User: The target is a bacterial DUF971 domain-containing protein: MKTPIKIERIEGAGVKIKWNSGEENLLGFETLRTHCPCATCREKRGDSSHSKPITGGTSLLKVIEHTKDEELKLNQIRLIGNYAIGLDWADGHSTGIYTFQYLNELTERA
The starting binder is a nanobody: QVQLQESGGGLVQAGGSLRLSCAASGNDSVYDAMGWYRQAPGKEREFVAAIYKDGRTIYADSVKGRFTISRDNAKNTVYLQMNSLKPEDTAVYYCASIIGDYWGQGTQVTVSS

Co-folded model of the target and the binder:
């Protein structure tokens, strides 16, 4: 299957992936953030398979809001095993596990 | 500060062997997936081999069966054993992280016929 042989953050643009097939693709930061595969982000898009619990809203807790710029600023790319990357965003979001298969699917839609 | 230091290049006769080394320092995550690229004069830089932290390896078709990539996690060092060398293997060999934009300075390998 396709496996990255280089993954680079391109300032102001996105994440460039060179595959072992010889292909190169660029995924923009907005594309990566809006399609984050974590449970919370999938729930926000409406493509989660989980029921959303009604927890009383946890309205007693303060919610820290972050700017759009912080949501789209990528601080770090982490390797997860030999099958995925994690993305650490400036707003503290880091829960997405982007499998190499998923990254390839995103390049096909973009 | 991330640093990648190659060594082991040189001149060798066709059919011979060389072993390249790449020591990584400055950031442990850089070592998580490492690889080798090469660039011959007038050509684009091309992939040679990669190794992941768990030992999984990937090779370009042109080097399969002749080159072996390996790692020593205690030394944060990656090796490329190059056997049965051909004149077509002549290039500057670069060590690189797979994740991020970290490259060594390159080491020359010259294979004479």
Where do they meet?

Advisor: All structures and binding effects here are computed, not measured. Numbering runs sequentially along each chain, without an antibody scheme. The binder's CDR3 runs along the target strand I5 to E8, making backbone hydrogen bonds with K6 and I7. Binder I98 rests on target I5, and binder I99 on I7, I77 and L79. CDR2 covers target T3, L79, N82 and F100, while framework residues Y37, F47 and W103 meet I5 and K6.

User: Do I58T, I99L and D101Y together impair binding?

Advisor: Yes, predicted binding is severely impaired. Originally, binder I58 touches target T3, I99 fills a hydrophobic patch, and D101 sits near the like-charged E8. The variant has no reliable placement on the target, and no single replacement can be blamed.

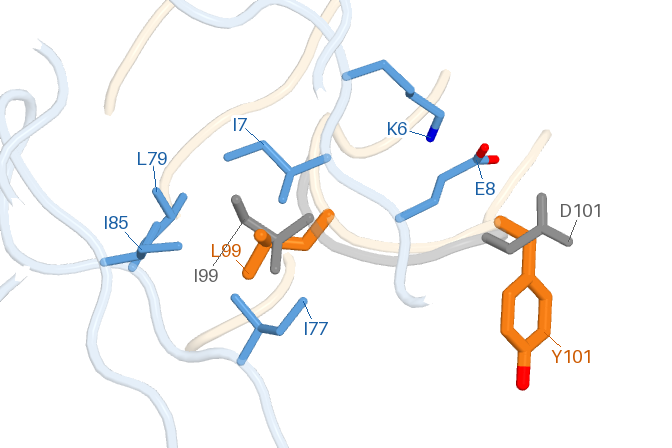
I99L and D101Y near target I7, E8, I77 and L79, with old side chains gray, new ones orange and target residues blue. Only one of the repeated predictions is pictured each time, with dashes for its possible hydrogen bonds; the description keeps to bonds found in a majority of the models.

User: Would D32W, R56H and I98D be a gain or a loss?

Advisor: A large predicted loss, with no dependable binding mode. In the starting design, binder D32 in CDR1 grazes target L79, R56 in CDR2 hydrogen-bonds to T3 and N82, and I98 leans on I5. A charge beside I5 could be costly, but the effects are not separated.

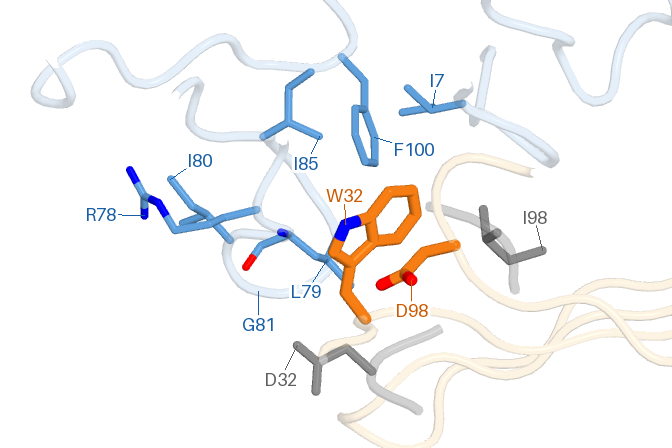
D32W and I98D, overlaid on the earlier pose, near target I7, L79 and F100.

User: Is A96G tolerated without loss of affinity?

Advisor: Yes, predicted affinity is about unchanged, so the starting design remains the current lead. Binder A96 in CDR3 only brushes target K6, and glycine makes no lasting contact. The methyl group appears to contribute little.

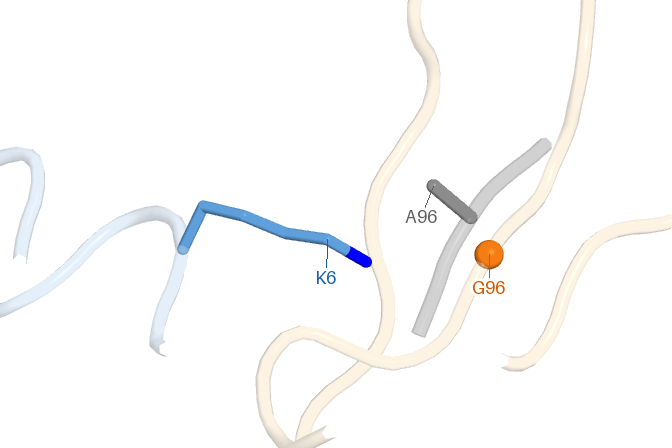
A96G beside target K6.

User: Would Y102F bind better or worse than the current lead?

Advisor: About the same in the prediction, and it is not kept. Either ring at this CDR3 position just skims target K6, suggesting that the hydroxyl does little for the interface.

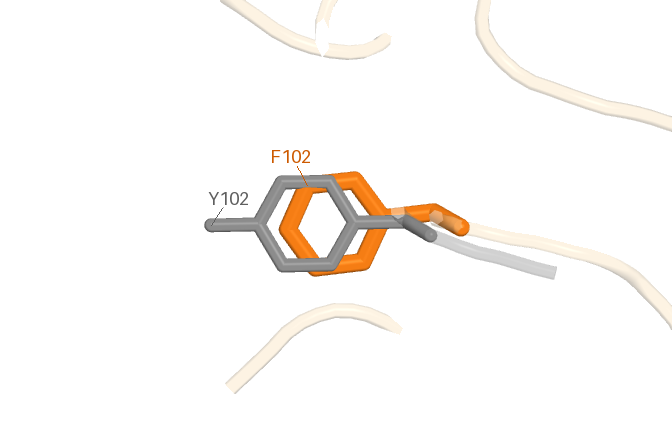
Y102F, with no target residue close enough to be drawn.

User: Does I99K impair binding?

Advisor: Yes, predicted binding falls sharply. Isoleucine nestles against target I7, I77 and L79, whereas the lysine variant finds no convincing pose. Burying a charge among those hydrophobic side chains probably costs too much lost hydration.

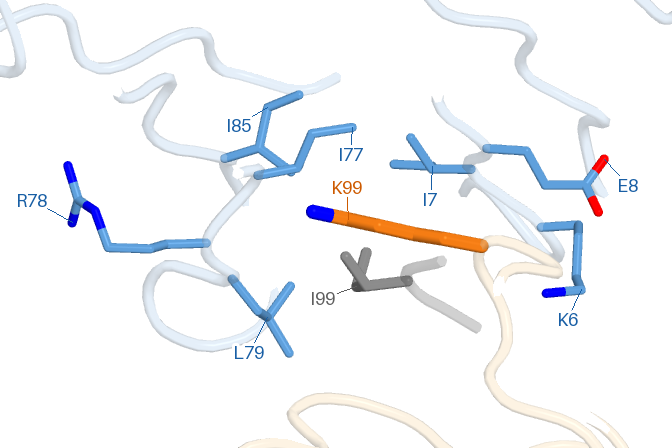
I99K, overlaid on the earlier pose, near target I7, I77 and L79.

User: Would Y102K be a gain or a loss?

Advisor: A predicted gain, and this design becomes the current lead. Lysine gives up the faint contact with target K6. Elsewhere, binder D101 no longer sits close to target E8, which may ease repulsion, but Y52 loses its hydrogen bond to the P4 backbone and D54 its packing on N82. These contacts do not clearly explain the gain.

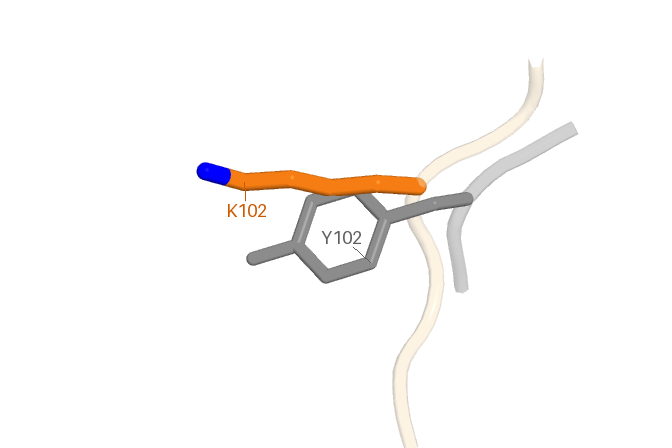
Y102K, with no target residue near enough to show.

User: Are A33G, R56Y and G100E tolerated without loss of affinity?

Advisor: Yes, and predicted affinity even improves, so all three join K102 in the current lead. Binder E100 keeps glycine's backbone bonds to target K6 and I7, and its side chain lies against R9, forming a salt bridge. Y56 trades arginine's hydrogen bonds to T3 and N82 for packing on T3, while position 33 in CDR1 still only grazes L79. The bond from binder Y52 to P4 returns, as does D101's proximity to E8. The salt bridge is a plausible contributor, but no design isolates it.

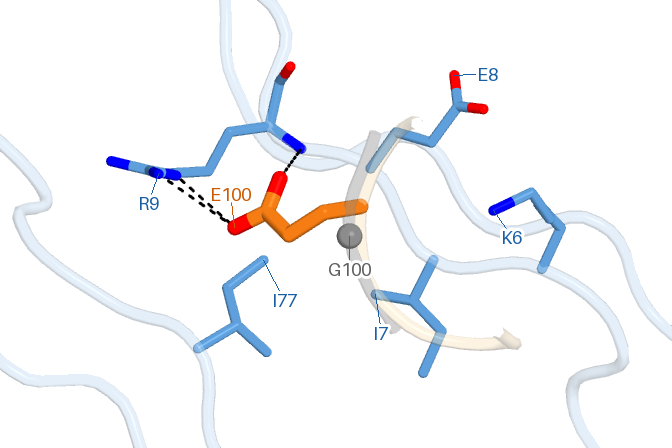
G100E beside target K6, I7 and R9.

User: Would S29Y bind better or worse than the current lead?

Advisor: Worse, the prediction says. Binder S29 in CDR1 has no stable contact, whereas tyrosine reaches target R78, and binder Y37 and I98 gain contact with K6. The added contacts leave the decline unexplained.

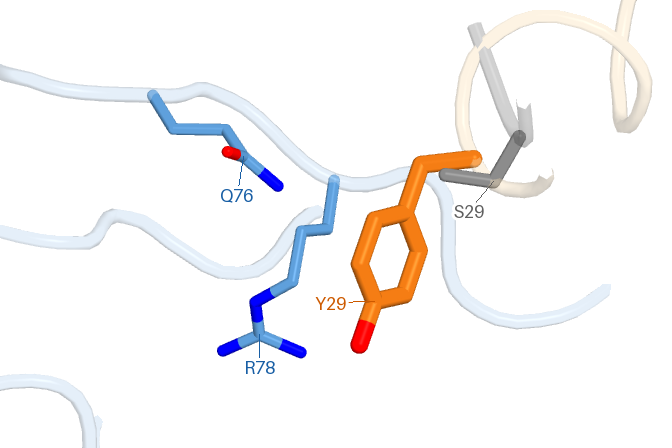
S29Y near target Q76 and R78.

User: Do D32N, Y56W and I98L impair binding?

Advisor: Yes, predicted binding is impaired. Binder N32 sits more closely against target L79 than aspartate does, W56 still meets T3, and L98 retains the I5 contact and backbone bonding to I7. Leucine might suit an extended strand less well than beta-branched isoleucine, but the contacts identify no cause.

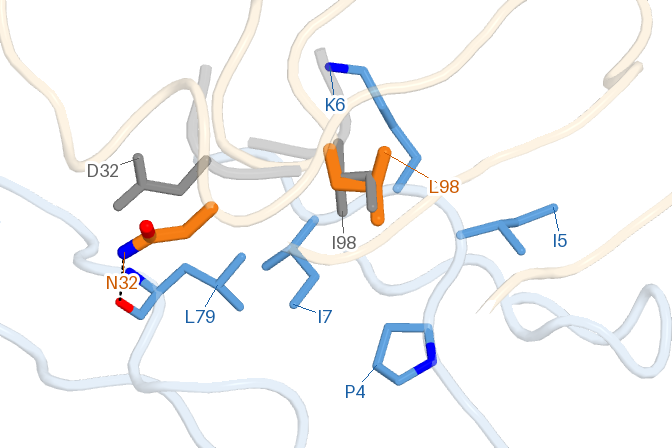
I98L and D32N near target I5, I7 and L79.

User: Would I98N alone be a gain or a loss?

Advisor: A large predicted loss. Asparagine still touches target I5 and keeps the backbone bonding to I7, though binder Y56 loses contact with T3. A polar amide is probably a poor partner for I5, even with the backbone in place.

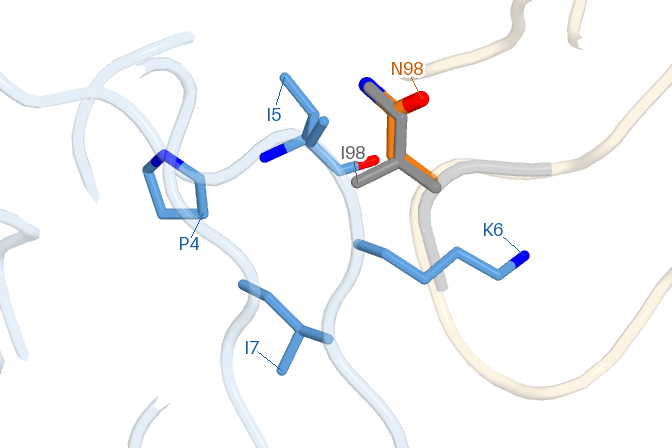
I98N beside target I5, K6 and I7.

User: Are D32G, Y52R and Y56N tolerated without loss of affinity?

Advisor: No, predicted affinity drops steeply, and no trustworthy pose emerges. In the current lead, binder Y52 in CDR2 contacts target T3, L79, N82 and F100 and hydrogen-bonds to the P4 backbone. Y56 rests on T3, and D32 skims L79. Removing both aromatic rings may undermine this side of the interface, though individual effects are unknown.

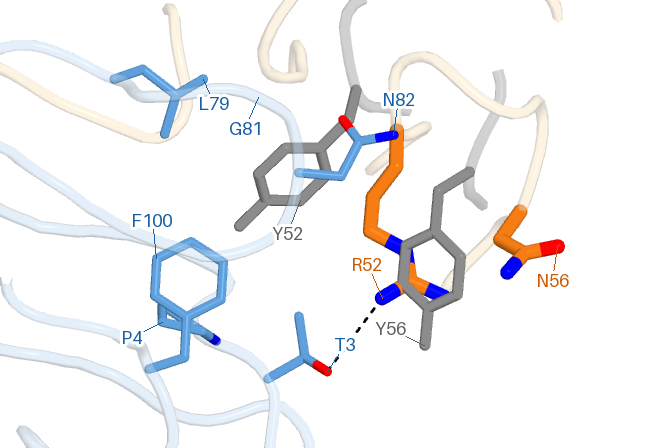
Y52R and Y56N near target T3, L79, N82 and F100.

User: Would Y52W bind better or worse than the current lead?

Advisor: It is predicted to bind worse. Tryptophan keeps target T3 and N82 but loses L79, F100 and the P4 hydrogen bond. Binder Y56 also leaves T3, while Y37 gains contact with K6 and D101 with E8. Tyrosine's shape and hydroxyl seem better suited to this spot.

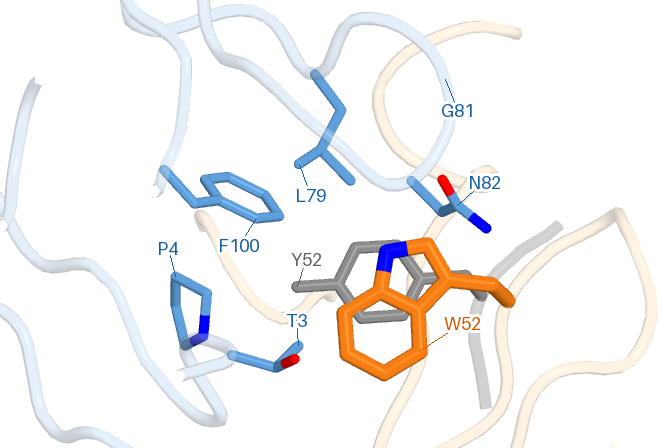
Y52W among target T3, P4, L79, N82 and F100.

User: Does restoring tyrosine with K102Y impair binding?

Advisor: No, it improves predicted binding, and this design becomes the current lead. Both residues only brush target K6 here, while binder D32 settles against L79. The opposite replacement is favored before positions 33, 56 and 100 change, so the preference may depend on context. Direct contacts at 102 do not account for it.

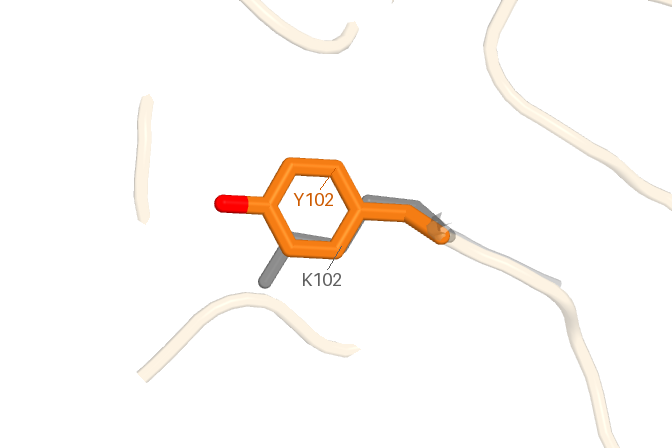
K102Y, with no target residue within drawing range.

User: Would I98E be a gain or a loss?

Advisor: A large predicted loss. Isoleucine provides hydrophobic contact with target I5 and backbone bonding to I7, while the glutamate variant has no credible docking position. Together with the asparagine result, this suggests that position 98 needs a nonpolar side chain.

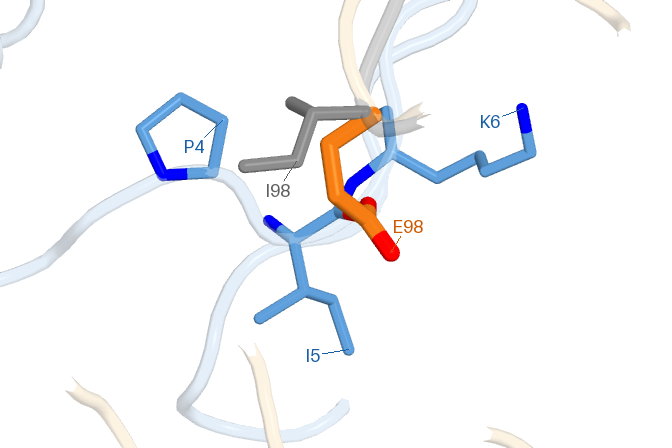
I98E, overlaid on the earlier pose, near target P4, I5 and K6.

User: Are Y52W, Y56I and I58N tolerated without loss of affinity?

Advisor: No, much of the predicted affinity is lost. Binder W52 keeps tyrosine's packing partners this time, but again lacks the bond to target P4. I56 loses the contact Y56 now makes with N82, and position 58 shifts from T3 and I5 to I5 and N20. CDR3 adjusts too: I99 reaches target R78, and E100 swaps a hydrogen bond to the R9 backbone for one to I77. Disrupted CDR2 contacts may be responsible, with the shares unresolved.

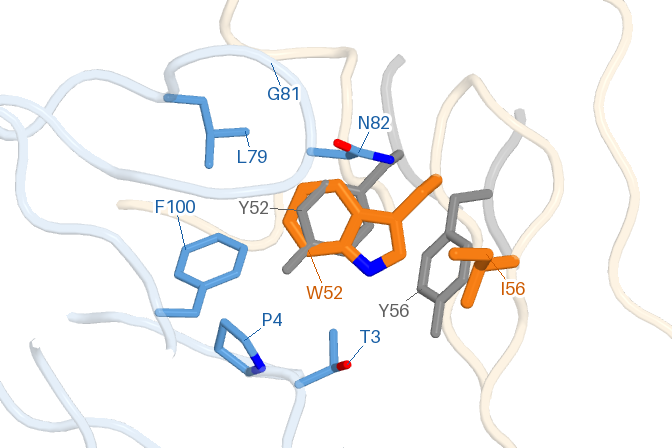
Y52W and Y56I near target T3, P4, N82 and F100.

User: Would S29Y bind better or worse now that Y102 is back?

Advisor: Neither; predicted binding is about the same, and the current lead stays. Tyrosine lies against target Q76 and R78, where serine makes no lasting contact. In neither background does reaching this surface bring a predicted benefit.

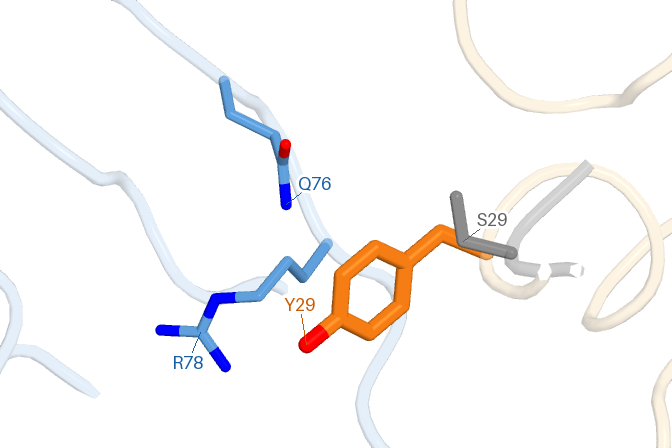
S29Y beside target Q76 and R78.

User: Which design is best overall, and what does this target want?

Advisor: The best carries A33G, R56Y and G100E, with the original Y102, and is predicted to bind far better than the starting design.
Its sequence is: QVQLQESGGGLVQAGGSLRLSCAASGNDSVYDGMGWYRQAPGKEREFVAAIYKDGYTIYADSVKGRFTISRDNAKNTVYLQMNSLKPEDTAVYYCASIIEDYWGQGTQVTVSS

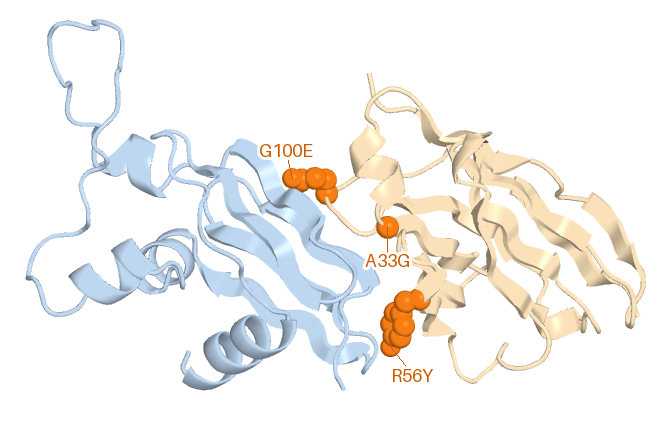
The whole final complex, with the target pale blue, the binder pale orange and side chains that differ from the start as orange spheres.

The predictions favor a CDR3 whose backbone pairs with target K6 and I7, with isoleucine at binder 98 against I5 and at 99 against I7, I77 and L79. They favor tyrosine at binder 52, covering target T3, L79, N82 and F100 while bonding to the P4 backbone. Binder E100 opposite target R9, and Y56 against N82, belong to the best combination, although their gain is shared with G33.

Around this core, the best model retains binder Y37, F47 and I58 at target I5, D54 at N82 and W103 at K6. Binder positions 29, 96 and 102 offer no consistent benefit. The predictions argue against polar or charged side chains at 98, lysine at 99 and tryptophan at 52, and against assuming that an extra contact means tighter binding.